A nanobody against an archaeal winged helix-turn-helix protein

The starting design was a nanobody (VHH) that lay across helices and adjoining loops of an archaeal winged helix-turn-helix domain-containing protein. All structures and binding outcomes described here were computer predictions, not measurements.

Target sequence, possibly one domain of the protein: MKGKKRERILRVLLNNPNGSLSQYRIAKEAGCTHVWVLKVLAKLEKKKLIKKTKIIDIQGLFSYWLEISNYPLYREYNIQNPLELLKTTPLKYALTTYYAESLTQHYLFPSRVDIYVQEQDLEAWHTLLTKNGLVGKGNTRILLDDEHVFYANQKKTDYRIVSTPQLILDLFREQGVAIEAAQMLMKKEYHDLIQ

Starting nanobody: QVQLVETGGGLVQPGGSLKLSCAASGSTSRMLAAGWYRQAPGKQRELVATMIGKFPMISEDSVKGRFTISRDNAKNTVYLQMNSLKPEDTAVYYCNAMFSLLSSEEYWGQGTQVTVSS

Residues were numbered sequentially along each chain. In the nanobody's CDR2 loop, Ile52 and Phe55 rested on a target surface that included Leu66, Tyr71 and Phe172, while Thr50 hydrogen-bonded to target Gln175. In CDR3, Leu101 and Leu102 covered target Gln59, Phe62 and Met186. Arg30 of CDR1 formed a salt bridge with target Glu67.

The first mutant, G53I/F55Y/L101I, gave a predicted gain and became the baseline. Ile53 lay against target Leu66 and Glu67, which glycine had only grazed. Tyr55 retained the packing on target Tyr71 and Arg173 and added hydrogen bonds to the target backbone at Leu66 and Ser69. Ile101 exchanged target Ser63 for Met186 and lost a backbone bond to Gln59. The added bulk and hydroxyl plausibly helped, but no substitution could be credited alone.

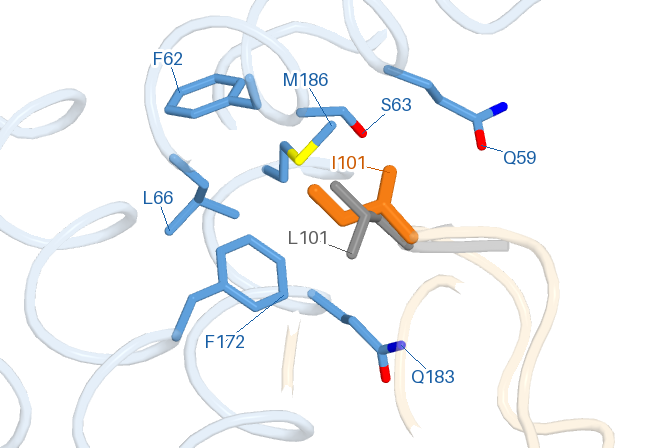
L101I near target Gln59, Phe62, Phe172 and Met186, with the old side chain gray, the new one orange and target residues blue. In every panel, a dashed line is a polar contact in that particular model; some don't hold up in repeat predictions, and the text doesn't count them.

With Y55M/L102F, the modelled interface deteriorated sharply. The nanobody could not be placed reliably, leaving its new contacts unknown. Methionine lacked the ring and hydroxyl of Tyr55, and phenylalanine may have fitted poorly where Leu102 had met target Met186 and Ile194.

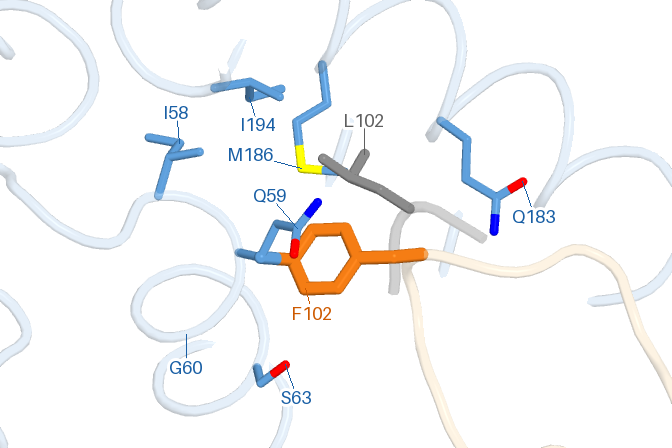
L102F beside target Gln59, Met186 and Ile194.

I52T brought a large predicted loss. Ile52 had touched target Phe172, Gln175 and Ile179, whereas the mutant had no dependable pose. Threonine is also branched, but its hydroxyl probably suited this largely nonpolar patch poorly.

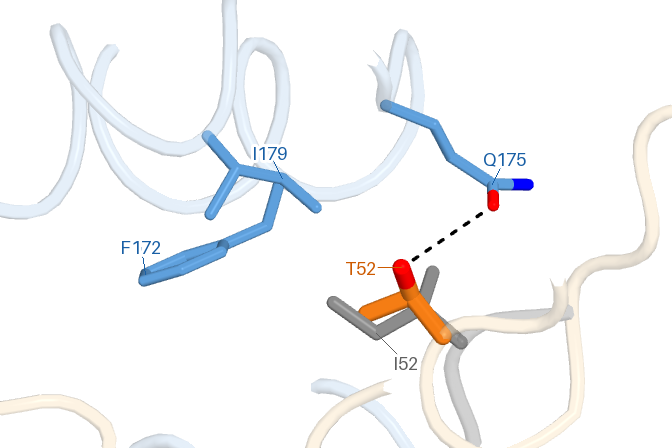
I52T with target Phe172, Gln175 and Ile179.

The modelled interface deteriorated with I53A. Alanine still reached target Leu66 but not Glu67, and the neighbouring binder residue Lys54 lost its packing on target Glu67 and its hydrogen bond to Asn70. The larger isoleucine may have helped seat this stretch of CDR2.

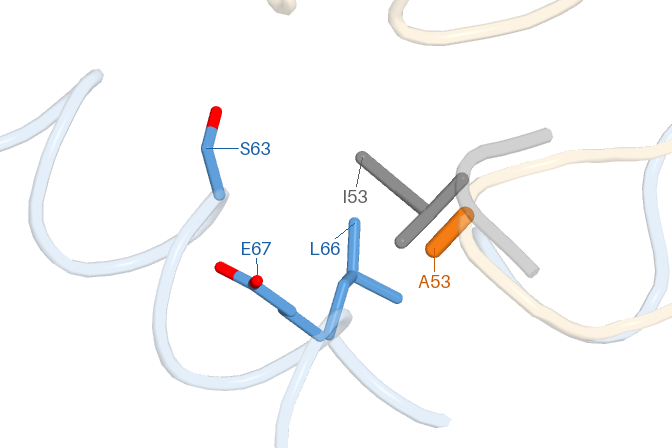
I53A near target Ser63, Leu66 and Glu67.

For I53V/Y55D, the predicted loss was large. Valine kept isoleucine's partners, but Asp55 retained only the backbone bond to target Gln175, and binder Lys54 again let go of target Asn70. A short, charged side chain in place of a well-packed ring was the likelier cause, though it was not tested alone.

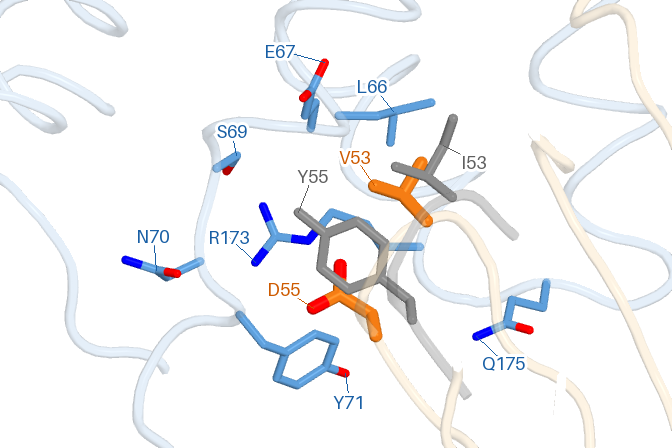
I53V/Y55D among target Leu66, Glu67, Tyr71 and Arg173.

L32F/M57R improved the modelled interface, and both substitutions entered the baseline. Leu32 in CDR1 had merely brushed target Ser63, whereas Phe32 reached the hydrophobic target residues Leu66 and Phe172, the latter no longer touched by binder Ile52. Arg57 preserved methionine's contact with target Gln175 and donated a hydrogen bond to the backbone of Glu174. Either change could have accounted for the gain.

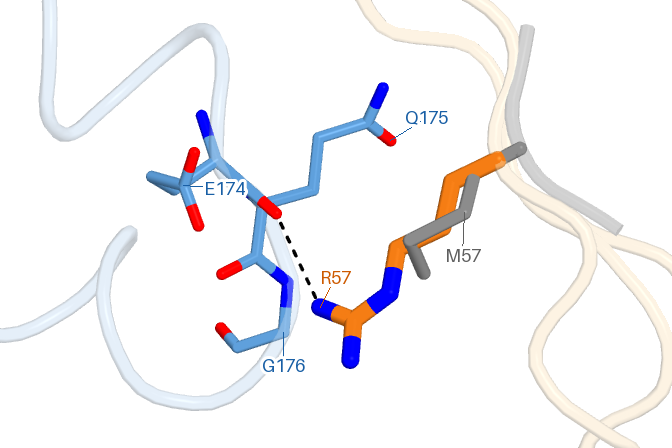
M57R alongside target Glu174, Gln175 and Gly176.

F32Y/T50L/I52N produced a steep predicted loss, and no trustworthy pose emerged. Leucine could not reproduce a side-chain hydrogen bond from Thr50 to target Gln175, while tyrosine and asparagine brought polar groups to positions that had faced hydrophobic surface. Their effects could not be separated.

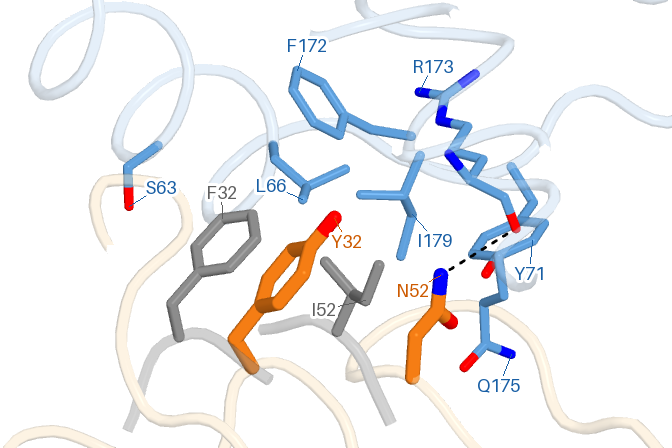
F32Y/I52N near target Leu66, Phe172, Gln175 and Ile179.

K54S made the modelled interface deteriorate severely. Lys54 had lain along target Glu67 and hydrogen-bonded to Asn70 and the backbone of Glu67 and Ser69. Serine made no lasting contact, presumably because it was too short to reach the acceptors available to lysine's charged tip.

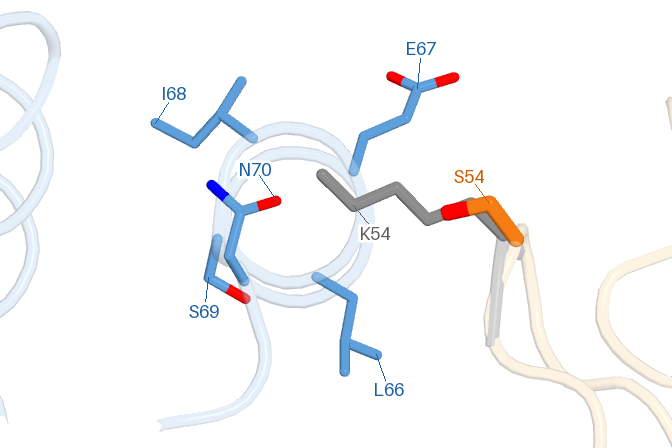
K54S beside target Glu67, Ser69 and Asn70.

K54S/Y55N/I101Q also gave a large predicted loss, with the nanobody's placement uncertain. K54S had been enough for such a result by itself, so little could be inferred about removing the Tyr55 ring or offering polar glutamine to target Phe62 and Phe172.

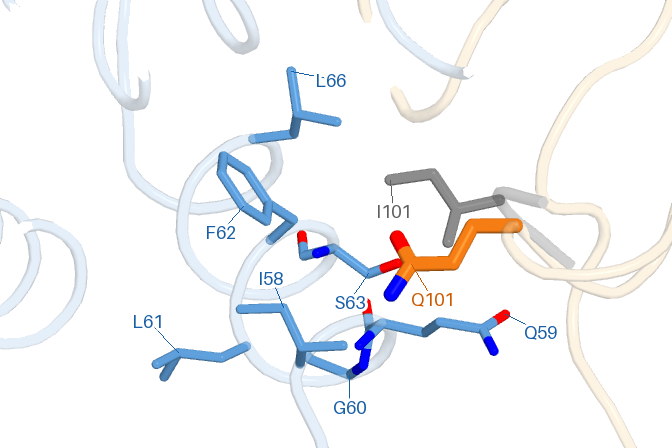
I101Q, laid onto the baseline's pose, near target Gln59, Phe62 and Ser63.

After I52E, the modelled interface deteriorated greatly. No reliable arrangement remained to inspect, but isoleucine had sat against target Gln175 and Ile179, where a carboxylate would probably have shed water without finding a compensating charge.

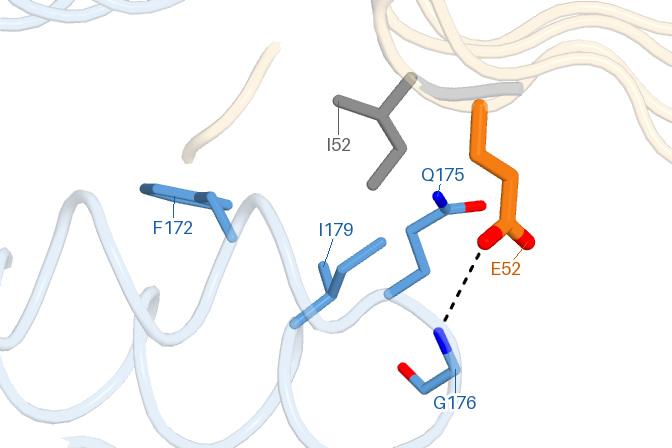
I52E with target Phe172, Gln175 and Ile179.

Y55N/L102S led to a heavy predicted loss. Asn55 held only the backbone bond to target Gln175. Ser102 touched target Gln59 but gave up leucine's contacts with Gln183, Met186, Lys187 and Ile194. New contacts elsewhere, including a salt bridge from binder Asp61 to target Lys137, apparently could not offset the thinner packing in both loops.

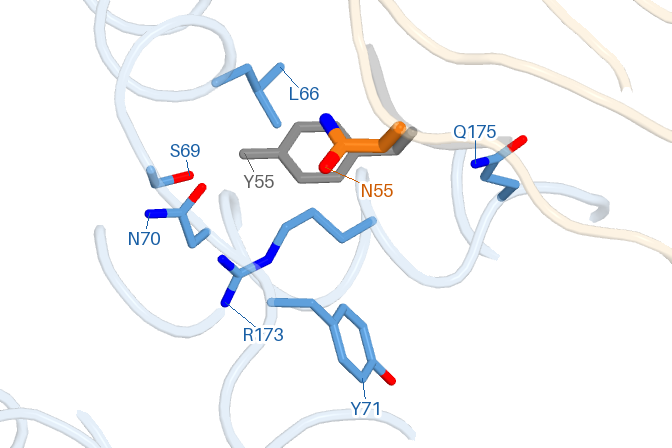
Y55N among target Leu66, Ser69, Tyr71 and Arg173.

F32W left predicted binding essentially unchanged. Tryptophan stayed on target Phe172 and traded packing against Leu66 for a hydrogen bond to Ser63. Binder Arg30 lost its salt bridge, and binder Ile101 its contact with target Phe62. These changes may have balanced, and Phe32 was kept.

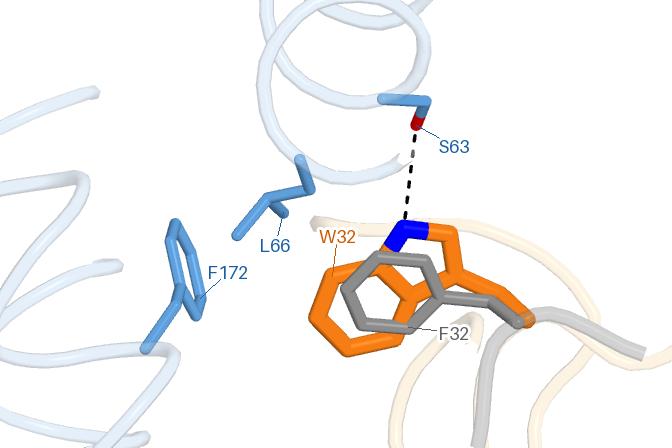
F32W near target Ser63, Leu66 and Phe172.

The mutant I52Y/I101M/S103V showed a predicted loss. Tyr52 kept the same partners, and Met101 added contact with target Ser63 and a backbone bond to Gln59. Val103 lost serine's marginal touch on target Gln183, and binder Phe32 parted from target Leu66. The contacts did not clearly explain the result.

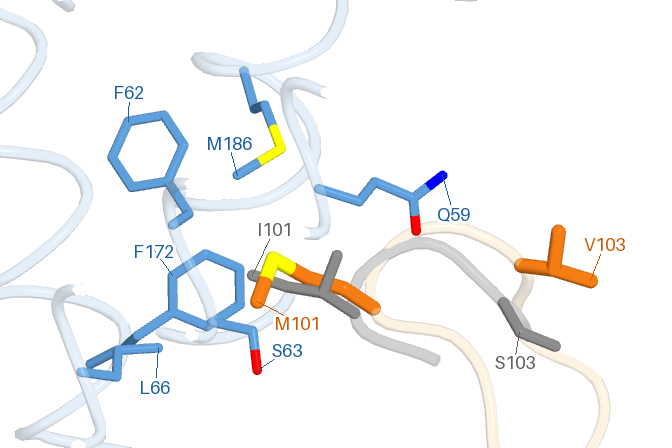
I101M/S103V with target Gln59, Phe62, Phe172 and Met186.

Predicted binding held about level with R30K. Lysine made no persistent contact in place of arginine's salt bridge to target Glu67, suggesting that this ion pair contributed little. The baseline retained Arg30.

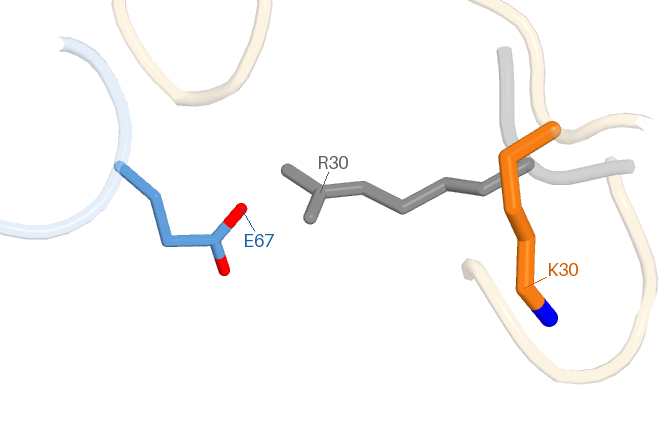
R30K and target Glu67.

F32L/I53Y/K54H caused the modelled interface to deteriorate. Tyr53 added a hydrogen bond to target Ser63, but Leu32 fell away from target Leu66 and Phe172. His54 kept the bond to the backbone of target Ser69 while losing those to Glu67 and Asn70. The losses seemingly outweighed anything tyrosine offered.

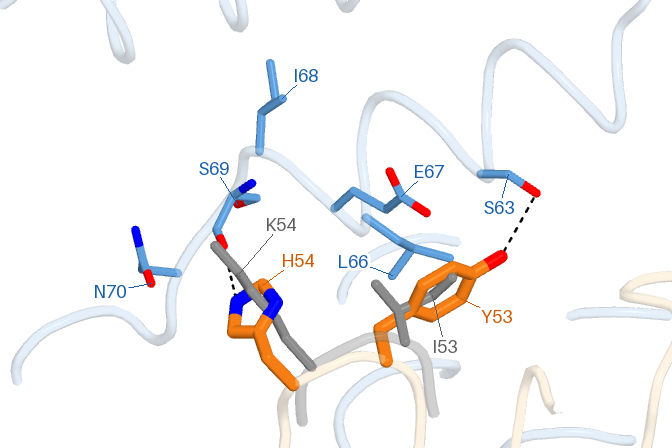
I53Y/K54H beside target Ser63, Glu67, Ser69 and Asn70.

I52V yielded a predicted gain and was carried forward. Valine met target Gln175 and Ile179 just as isoleucine had, so the contacts did not explain the difference. Being one carbon smaller yet still nonpolar, it may have fitted more easily. The contrast with similarly shaped threonine suggested that polarity, rather than size, lay behind the I52T result.

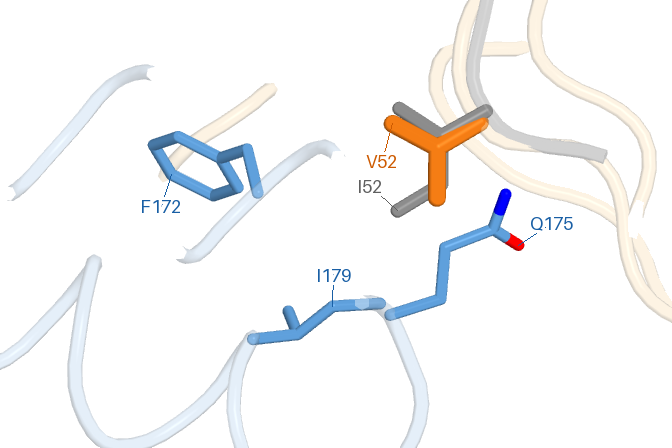
I52V with target Phe172, Gln175 and Ile179.

The best design carried L32F/I52V/G53I/F55Y/M57R/L101I. Its interface was confidently modelled and represented a large predicted gain over the start.

Final nanobody: QVQLVETGGGLVQPGGSLKLSCAASGSTSRMFAAGWYRQAPGKQRELVATMVIKYPRISEDSVKGRFTISRDNAKNTVYLQMNSLKPEDTAVYYCNAMFSILSSEEYWGQGTQVTVSS

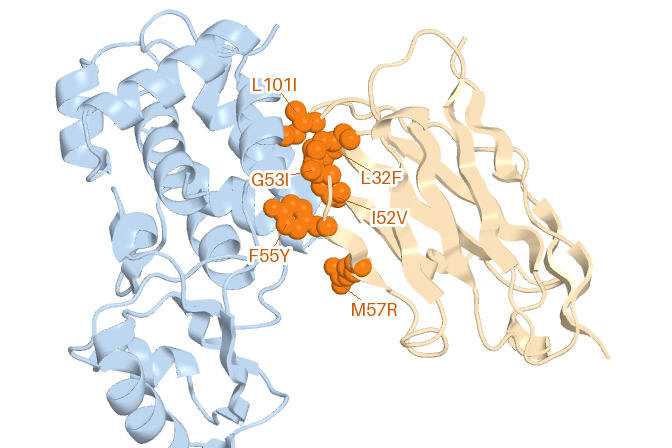
The whole final complex, with the target pale blue, the nanobody pale orange and the side chains that differ from the start as orange spheres.

Against this target, the predictions favored an interface carried by CDR2. It combined small, nonpolar Val52 against target Ile179, hydrophobic Ile53 on target Leu66, the long donor Lys54 reaching target Asn70 and nearby backbone, and aromatic Tyr55 against target Tyr71 and Arg173. Support came from an aromatic binder residue 32 on target Phe172, from Thr50 and Arg57 bonding to the target around Gln175, and from aliphatic Ile101 and Leu102 over target Gln59 and Met186. The evidence for binder positions 50, 55, 57, 101 and 102 came only from combined substitutions. The predictions argued against a polar or charged residue at binder position 52, against cutting back 53 or 54, and, less directly, against small polar replacements at 55 and 102.